Nanobody substitutions at a helix-and-strand surface of a monooxygenase

The site on this antibiotic biosynthesis monooxygenase from Hyphomicrobiales posed a problem of mixed chemistry. Its helices and neighbouring strand displayed hydrophobic side chains among acidic and basic ones, so a nanobody had to cover nonpolar surface without stranding charges away from water. All structures and binding effects described here were computed, not measured.

Target sequence: MIYLVATLKIKPGSLPAINEAVADCIAGTRNEPGNISYDLFQSTTDEDTIVFVERWEDQAAIDNHFVEPHFLAWREAGSKFFLDRTIEIIEPANVKTL

Starting nanobody: EVQLVESGGGLVQPGGSLTLSCAASGFTVSDDIMAWYRQAPGKKRELVAYITGSGGTRYMKSVKGRFTISRDNAKNSVYLQMNSLRAEDTAVYYCAASTYSHFGVYWGQGTLVTVSS

This is the structural model for those sequences.
Amino acid sequence: MIYLVATLKIKPGSLPAINEAVADCIAGTRNEPGNISYDLFQSTTDEDTIVFVERWEDQAAIDNHFVEPHFLAWREAGSKFFLDRTIEIIEPANVKTL
Amino acid sequence: EVQLVESGGGLVQPGGSLTLSCAASGFTVSDDIMAWYRQAPGKKRELVAYITGSGGTRYMKSVKGRFTISRDNAKNSVYLQMNSLRAEDTAVYYCAASTYSHFGVYWGQGTLVTVSS
């Protein structure tokens, strides 16, 4: 199981347009084989910071996600609003659910 | 500056072959997922094939066994060998790079493939 954490700084006031642009990507991604979860969050202390927290079965599932039409459409529609982006692909040694 | 430049499109008879090329600059093709897409008139752009940094490949059902995607790291280029071409393969073919290495999706200009007698 792999975590992908994408932290984005966005142009002020762009979140409504981003939410509209990302809706199909979120829905489509949750139907992809090997997607465990796919969630977008906004920071409660910085309205211009949003974070994708994603869980994938393996790297092959992530590779396929990056070529899906719903992902490409989101990247094209949303990228004009991005000021910065950091992506972390995390292969945990262990995961324990409390 | 990222650029993708396609070449190799043209007119070909059914059953014929073409090789499409995609020369990349501004990034290393082995660091990204490189893909070929196509768009026929009046249809949505669809994935044809992709190749990963590690060399894994995947094909859409209708082209599997007929098309081969490959990469030449020394030339920083990606290719699509198209064999046994059919009329339904008529489309504009696009090279694309789409991973976490850049903000958006980078597309080539497209190259037209026409399969007609």

Residues were numbered sequentially along each chain, not by an antibody convention. In the starting model, the binder's framework, CDR1 and CDR2 met the target helix bearing Asp63, Asn64, Phe66 and Val67, while CDR3 reached across target Leu72 and Arg75 to the strand at Arg85. Every substitution was made in the binder, and each variant was compared with the reference, the best design up to that point.

1. Tyr50→Ser/Thr52→Ser/Thr99→Tyr/Gly104→Ile was predicted to be severely damaging. In CDR2, Tyr50 had rested against target Asn64 and Val67, and Thr52 against target Asp63. In CDR3, Thr99 and Gly104 had made backbone hydrogen bonds to target Arg75. The variant could not be placed reliably, perhaps because it removed packing in one loop while crowding the other.

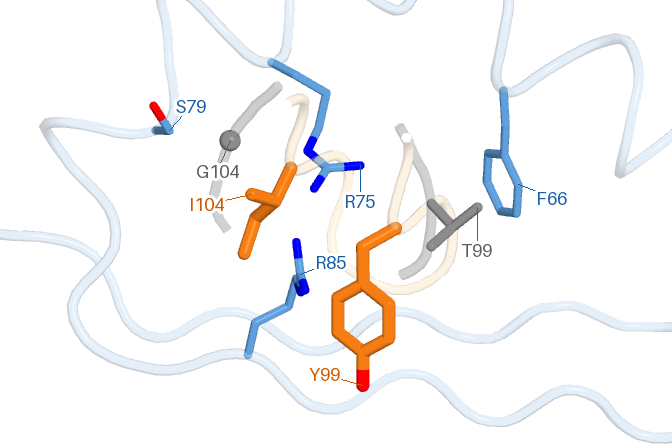
Thr99→Tyr/Gly104→Ile laid onto the reference pose, with old side chains gray, new ones orange, and target Phe66, Arg75, Ser79 and Arg85 blue. The close-ups each come from a single predicted structure, whose polar contacts are dashed; a bond that most other predictions lack is treated as absent in the text.

2. The CDR3 combination Ser98→Ile/Thr99→Gly/Val105→Thr was predicted to be damaging. Ile98 traded a hydrogen bond to the backbone of target Phe66 for packing against that residue, and Gly99 kept the backbone bond to target Arg75. Val105 had covered target Leu72, Arg75 and Glu76, whereas threonine only grazed the first two. Binder Trp107 also lost its hydrogen bond to target Glu76, suggesting that this edge had loosened.

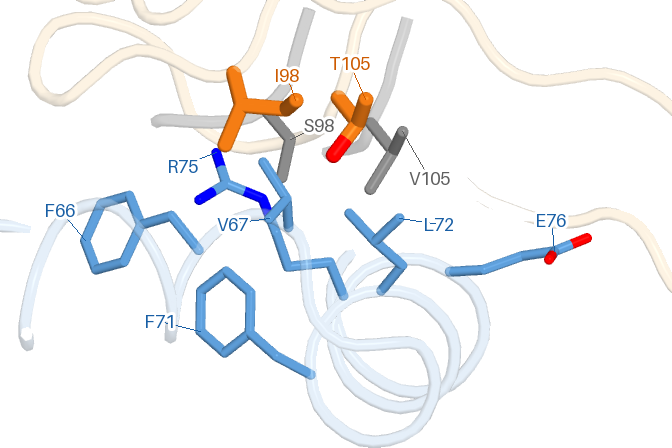
Ser98→Ile/Val105→Thr beside target Phe66, Val67, Phe71, Leu72, Arg75 and Glu76.

3. For Ile33→Val/Tyr100→Asp/Gly104→Ser/Val105→Met, the predicted effect was strongly damaging. Ile33 in CDR1 had touched target Asp63 and Phe66, and Tyr100 in CDR3 had lain against target Phe66, Ile87 and Ile89. No dependable binding mode emerged. A carboxylate would be costly to bury in that nonpolar patch, although the accompanying substitutions could also have been responsible.

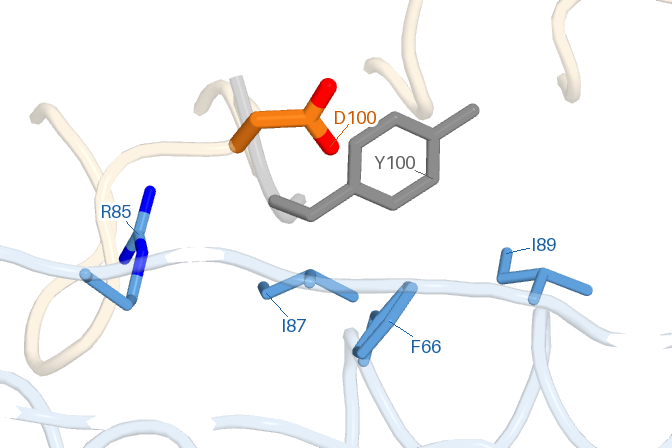
Tyr100→Asp laid onto the reference pose, with target Phe66, Arg85, Ile87 and Ile89.

4. On its own, Tyr100→Arg was predicted to be tolerated, with no clear gain, and was not retained. Arginine gave up the ring's packing against target Phe66, Ile87 and Ile89 but preserved the backbone hydrogen bond to target Arg85. The aromatic contacts therefore seemed dispensable in this background.

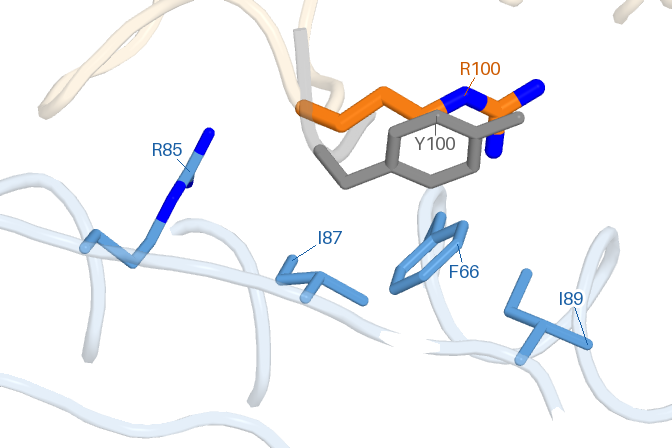
Tyr100→Arg near target Phe66, Arg85, Ile87 and Ile89.

5. Tyr100→Trp/Phe103→Ile/Gly104→Trp was predicted to be highly damaging. Binder Phe103 had lain along target Leu83, Asp84 and Arg85, with both it and Gly104 making backbone bonds to target Arg75. Two bulky indoles may have disrupted this CDR3 arrangement, but the modelled complex was too uncertain to show how.

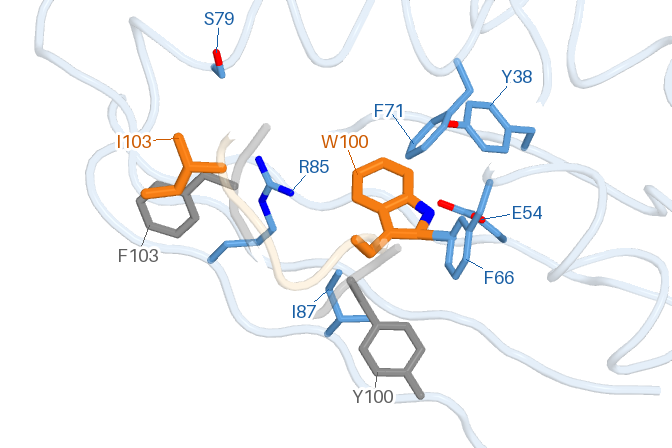
Tyr100→Trp/Phe103→Ile among target residues including Phe66, Phe71, Arg85 and Ile87.

6. Val29→Ile/Thr99→Ser/Phe103→Tyr/Val105→Thr was predicted to be neutral, leaving the reference unchanged. Position 29 in CDR1 stayed off the interface. Positions 99 and 103 lost their backbone bonds to target Arg75, and Thr105 retained packing only against target Leu72. Binder Tyr100 meanwhile gained a hydrogen bond to target Gln59 and contact with target Ile62, possibly offsetting those losses.

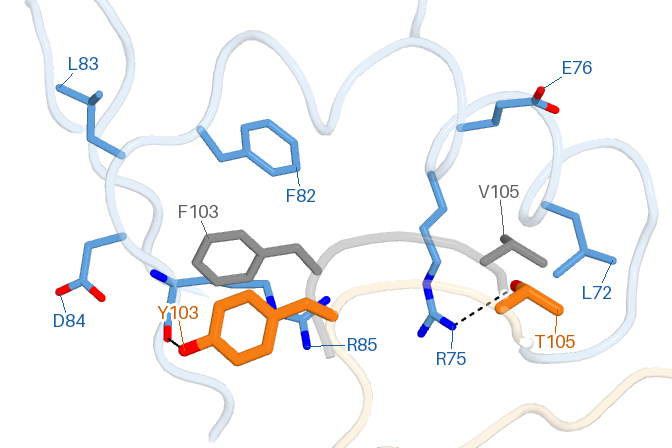
Phe103→Tyr/Val105→Thr with target residues including Leu72, Arg75, Glu76 and Arg85.

7. The single CDR2 substitution Thr52→Lys was predicted to be damaging. Lysine kept threonine's contact with target Asp63 and added a salt bridge to it, while binder Phe103 lost its backbone bond to target Arg75. These contacts did not readily explain the result. An ion pair need not repay the cost of desolvating and ordering a long side chain.

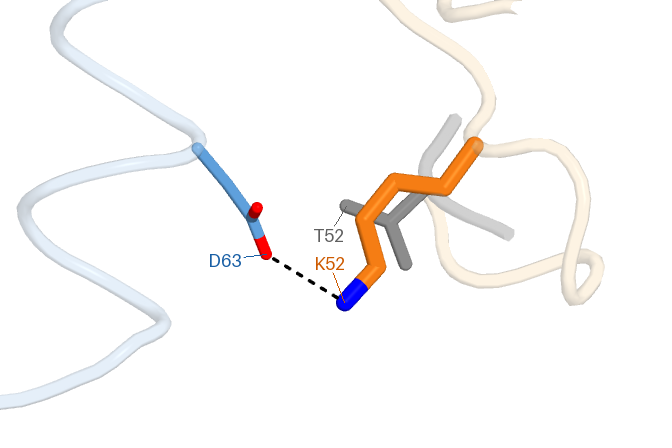
Thr52→Lys beside target Asp63.

8. Ser98→Ile/Phe103→Thr/Gly104→Pro was predicted to be tolerated, without displacing the reference. Ile98 spread across target Phe66, Val67 and Leu72, a natural setting for a branched hydrocarbon. Thr103 kept the backbone bond to target Arg75 but shed the ring's packing, and Pro104 merely brushed the arginine to which glycine had bonded. Gains and losses may have cancelled.

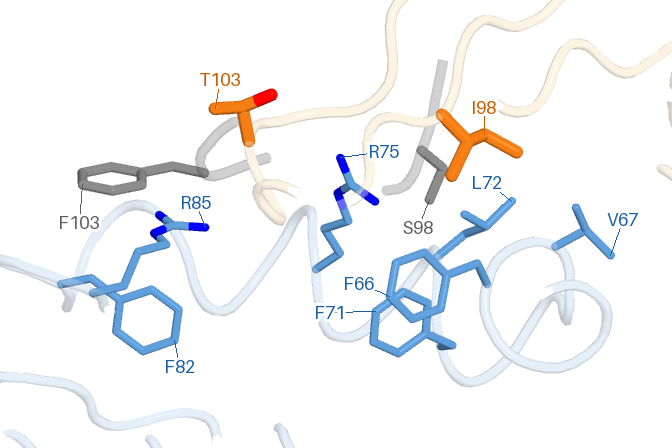
Ser98→Ile/Phe103→Thr with target residues including Phe66, Val67, Leu72, Arg75 and Arg85.

9. A severely damaging effect was predicted for Ile33→Asp/Thr52→Glu/Phe103→Tyr. Binder Ile33 and Thr52 had both touched target Asp63, so the variant put two carboxylates where they would face another, and no trustworthy orientation was found. Repulsion seemed a likelier cause than Tyr103, which had appeared in a tolerated combination.

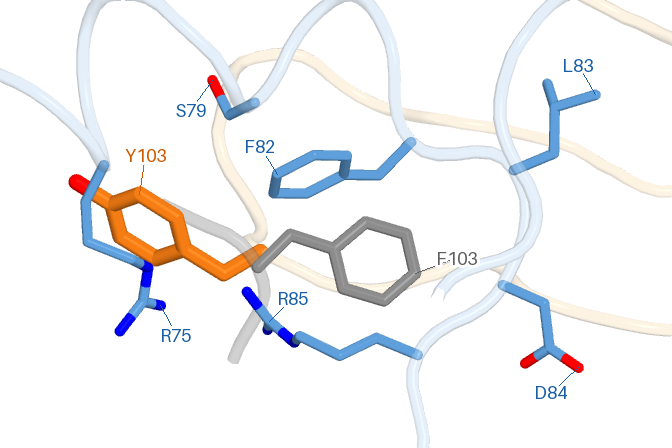
Phe103→Tyr near target Arg75, Ser79, Phe82, Leu83, Asp84 and Arg85.

10. Ile33→Val/Ser101→His/Phe103→Val/Val105→Ile was predicted to be damaging. The shorter Val33 no longer reached target Phe66, and His101 lost serine's glancing contact with target Arg85. Val103 gave up packing along target Leu83 to Arg85, and Ile105 lost target Glu76. With binder Tyr100 also losing its backbone bond to target Arg85, several small losses probably accumulated.

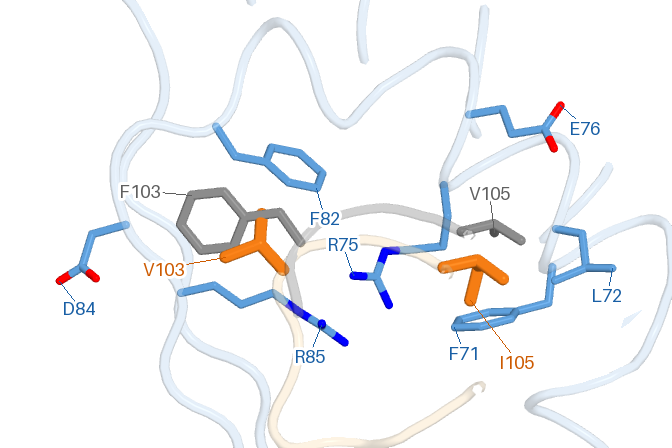
Phe103→Val/Val105→Ile with target residues including Leu72, Arg75, Glu76, Asp84 and Arg85.

11. For Tyr50→Phe/Arg58→Asp/Tyr100→Val, the predicted effect was damaging. Phe50 still covered target Asn64 and Val67, and Val100 kept much of tyrosine's packing and its backbone bond. The clearest loss was in CDR2, where Arg58 had hydrogen-bonded to target Asn64. Aspartate made no lasting contact, plausibly because it was too short, though its effect was not isolated.

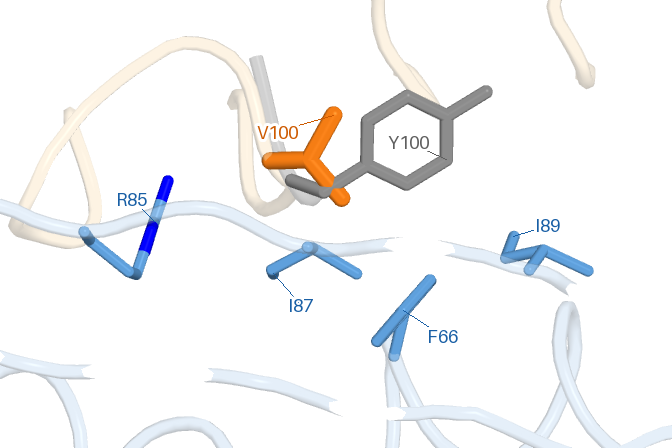
Tyr100→Val beside target Phe66, Arg85, Ile87 and Ile89.

12. Phe103→Asp/Gly104→Tyr/Val105→Gln was predicted to be damaging. This CDR3 stretch had surrounded target Arg75 and supplied nonpolar contacts to target Leu72 and Leu83. Polar replacements flanking a new ring may have spoiled that fit, but the variant's placement was too doubtful to assign contacts.

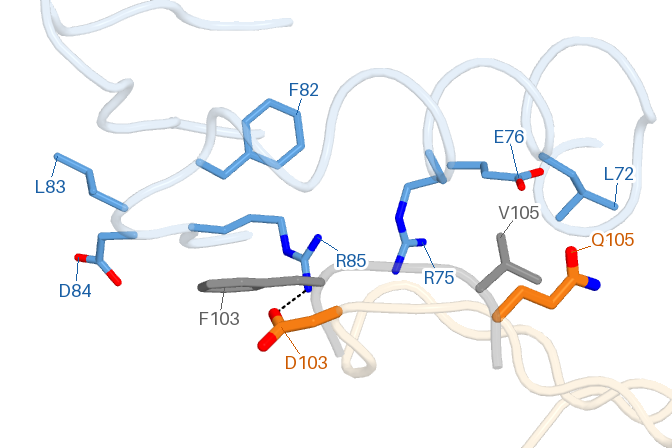
Phe103→Asp/Val105→Gln with target residues including Leu72, Arg75, Glu76, Leu83 and Asp84.

13. Val29→Ile/His102→Arg/Phe103→Thr/Val105→Thr was predicted to be advantageous and became the reference. Thr105 kept contact with target Leu72 and hydrogen-bonded to target Arg75, a pairing suited to a side chain with both methyl and hydroxyl groups. Arg102 and Thr103 retained backbone bonds to that arginine, and binder Ser98 gained a bond to it as Gly104 lost one. Position 102 lost its bond to target Arg85, Thr103 still leaned on that residue, and Ile29 remained outside the interface. Reorganized bonding around target Arg75 may have helped, but no single substitution could be credited.

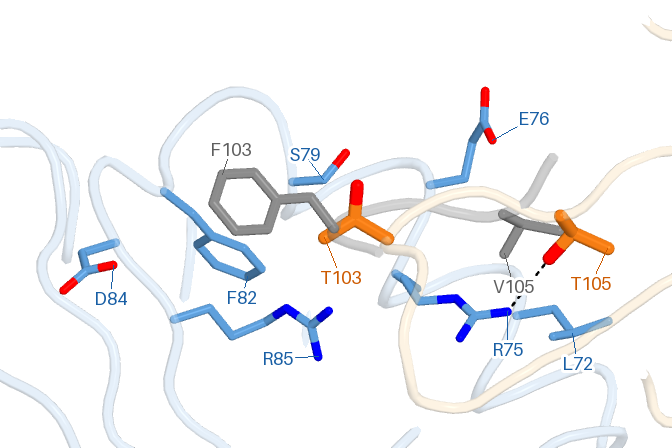
Phe103→Thr/Val105→Thr with target residues including Leu72, Arg75, Ser79 and Arg85.

14. Thr57→Ile/Ser98→Ile/Thr99→Ser was predicted to be advantageous, and all three substitutions were carried forward. Ile98 exchanged hydrogen bonds to target Phe66 and Arg75 for packing across target Phe66, Val67 and Leu72. Ser99 preserved the backbone bond to target Arg75, while position 57 in CDR2 made no persistent contact before or after. Binder Thr105 lost its bond to target Arg75. Hydrophobic burial was a plausible source of the gain, although Ile98 had also appeared in damaging and neutral variants, so context evidently mattered.

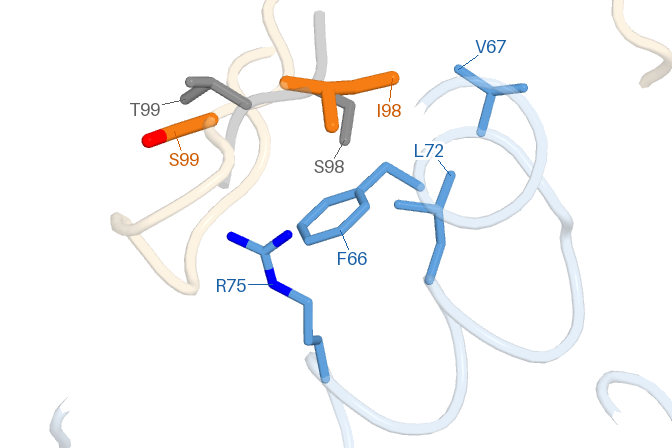
Ser98→Ile/Thr99→Ser beside target Phe66, Val67, Leu72 and Arg75.

15. Gly55→Ser was predicted to be tolerated, with essentially no change, and was not kept. Neither residue engaged the target consistently, suggesting that a small polar addition at this CDR2 position had little to gain or disturb.

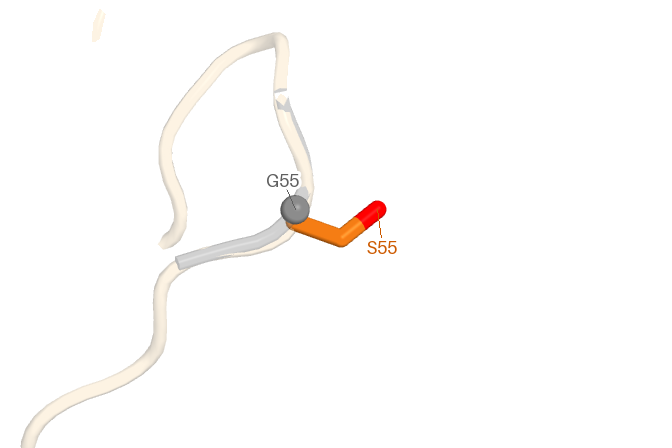
Gly55→Ser, with no target residue close enough to draw.

16. Tyr50→His/Thr52→Tyr/Tyr100→Arg/Thr103→Arg was predicted to be strongly damaging. Tyr50 had covered target Asp63, Asn64 and Val67 and hydrogen-bonded to the asparagine, with Thr52 alongside. By then Tyr100 was bonding to target Asp63, and Thr103 lay against target Ser79 and Arg85. No convincing complex emerged. Altered CDR2 packing or extra positive charge near the target's arginines could have contributed, and the earlier tolerance of Arg100 need not have survived in this background.

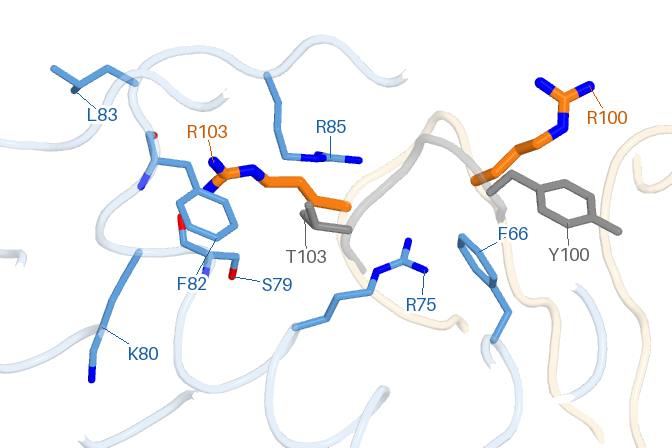
Tyr100→Arg/Thr103→Arg laid onto the reference pose, with target residues including Phe66, Arg75, Ser79 and Arg85.

17. With Ile98→Gly/Tyr100→Trp/Ser101→Tyr/Arg102→Met, the predicted effect was severely damaging. Glycine removed the side chain covering target Phe66, Val67 and Leu72. Binder Ser101 and Arg102 had made backbone bonds to target Arg85 and Arg75, respectively. The variant's orientation was unresolved, possibly because CDR3 had lost a hydrophobic support while acquiring bulkier rings.

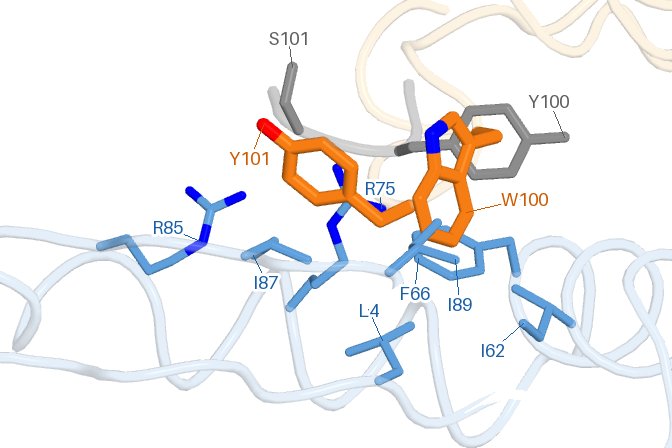
Tyr100→Trp/Ser101→Tyr laid onto the reference pose, with target residues including Phe66, Arg75, Arg85 and Ile87.

18. Gly104→Glu alone was predicted to be advantageous and was retained. Glycine had only skimmed target Arg75, and glutamate made no consistent target contact, so direct interactions did not explain the gain. Longer-range attraction to the target's arginines or a shift in CDR3 conformational preference remained possibilities.

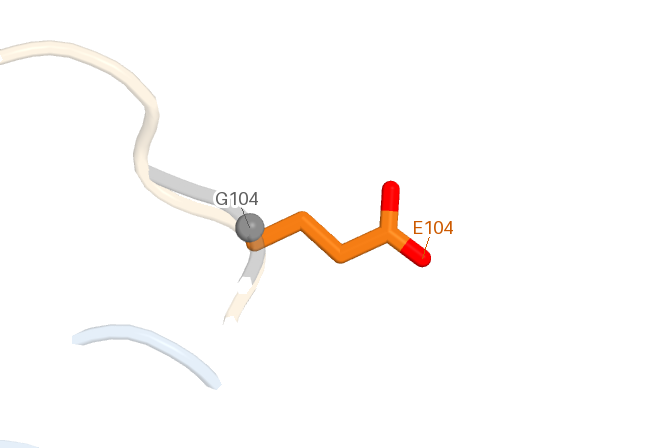
Gly104→Glu, with no target residue near enough to show.

That variant was the best overall, carrying Val29→Ile/Thr57→Ile/Ser98→Ile/Thr99→Ser/His102→Arg/Phe103→Thr/Gly104→Glu/Val105→Thr. It was predicted to be a large improvement on the starting nanobody, with a confidently modelled interface.

Final nanobody: EVQLVESGGGLVQPGGSLTLSCAASGFTISDDIMAWYRQAPGKKRELVAYITGSGGIRYMKSVKGRFTISRDNAKNSVYLQMNSLRAEDTAVYYCAAISYSRTETYWGQGTLVTVSS

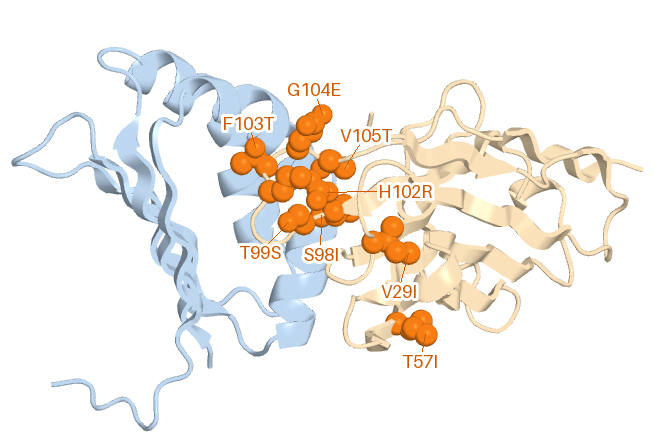
The whole final complex, with the target pale blue, the binder pale orange, and side chains differing from the start as orange spheres.

Taken together, the predictions favored a binder that covered the target's Phe66, Val67 and Leu72 patch with nonpolar side chains, here Ile98 supported by framework Leu47 and Trp107. Around target Asp63 and Asn64, they favored keeping the binder's aromatic Tyr50, small neutral Thr52 and long hydrogen-bond donor Arg58. Binder Tyr100 contacted target Asp63 and Phe66, although its ring had been replaceable in the starting design.

Target Arg75 and Arg85 were engaged largely through backbone hydrogen bonds from binder positions 99, 101 and 102, suggesting that loop shape mattered there. The favored loop had compact threonines at 103 and 105 and glutamate at 104, the only substitution whose predicted benefit was isolated. The predictions argued against lysine at binder position 52. Less certainly, because the changes came in groups, they also argued against acidic residues facing target Asp63 and Asn64, and against adding bulky rings to CDR3 at positions 99, 100, 101 or 104.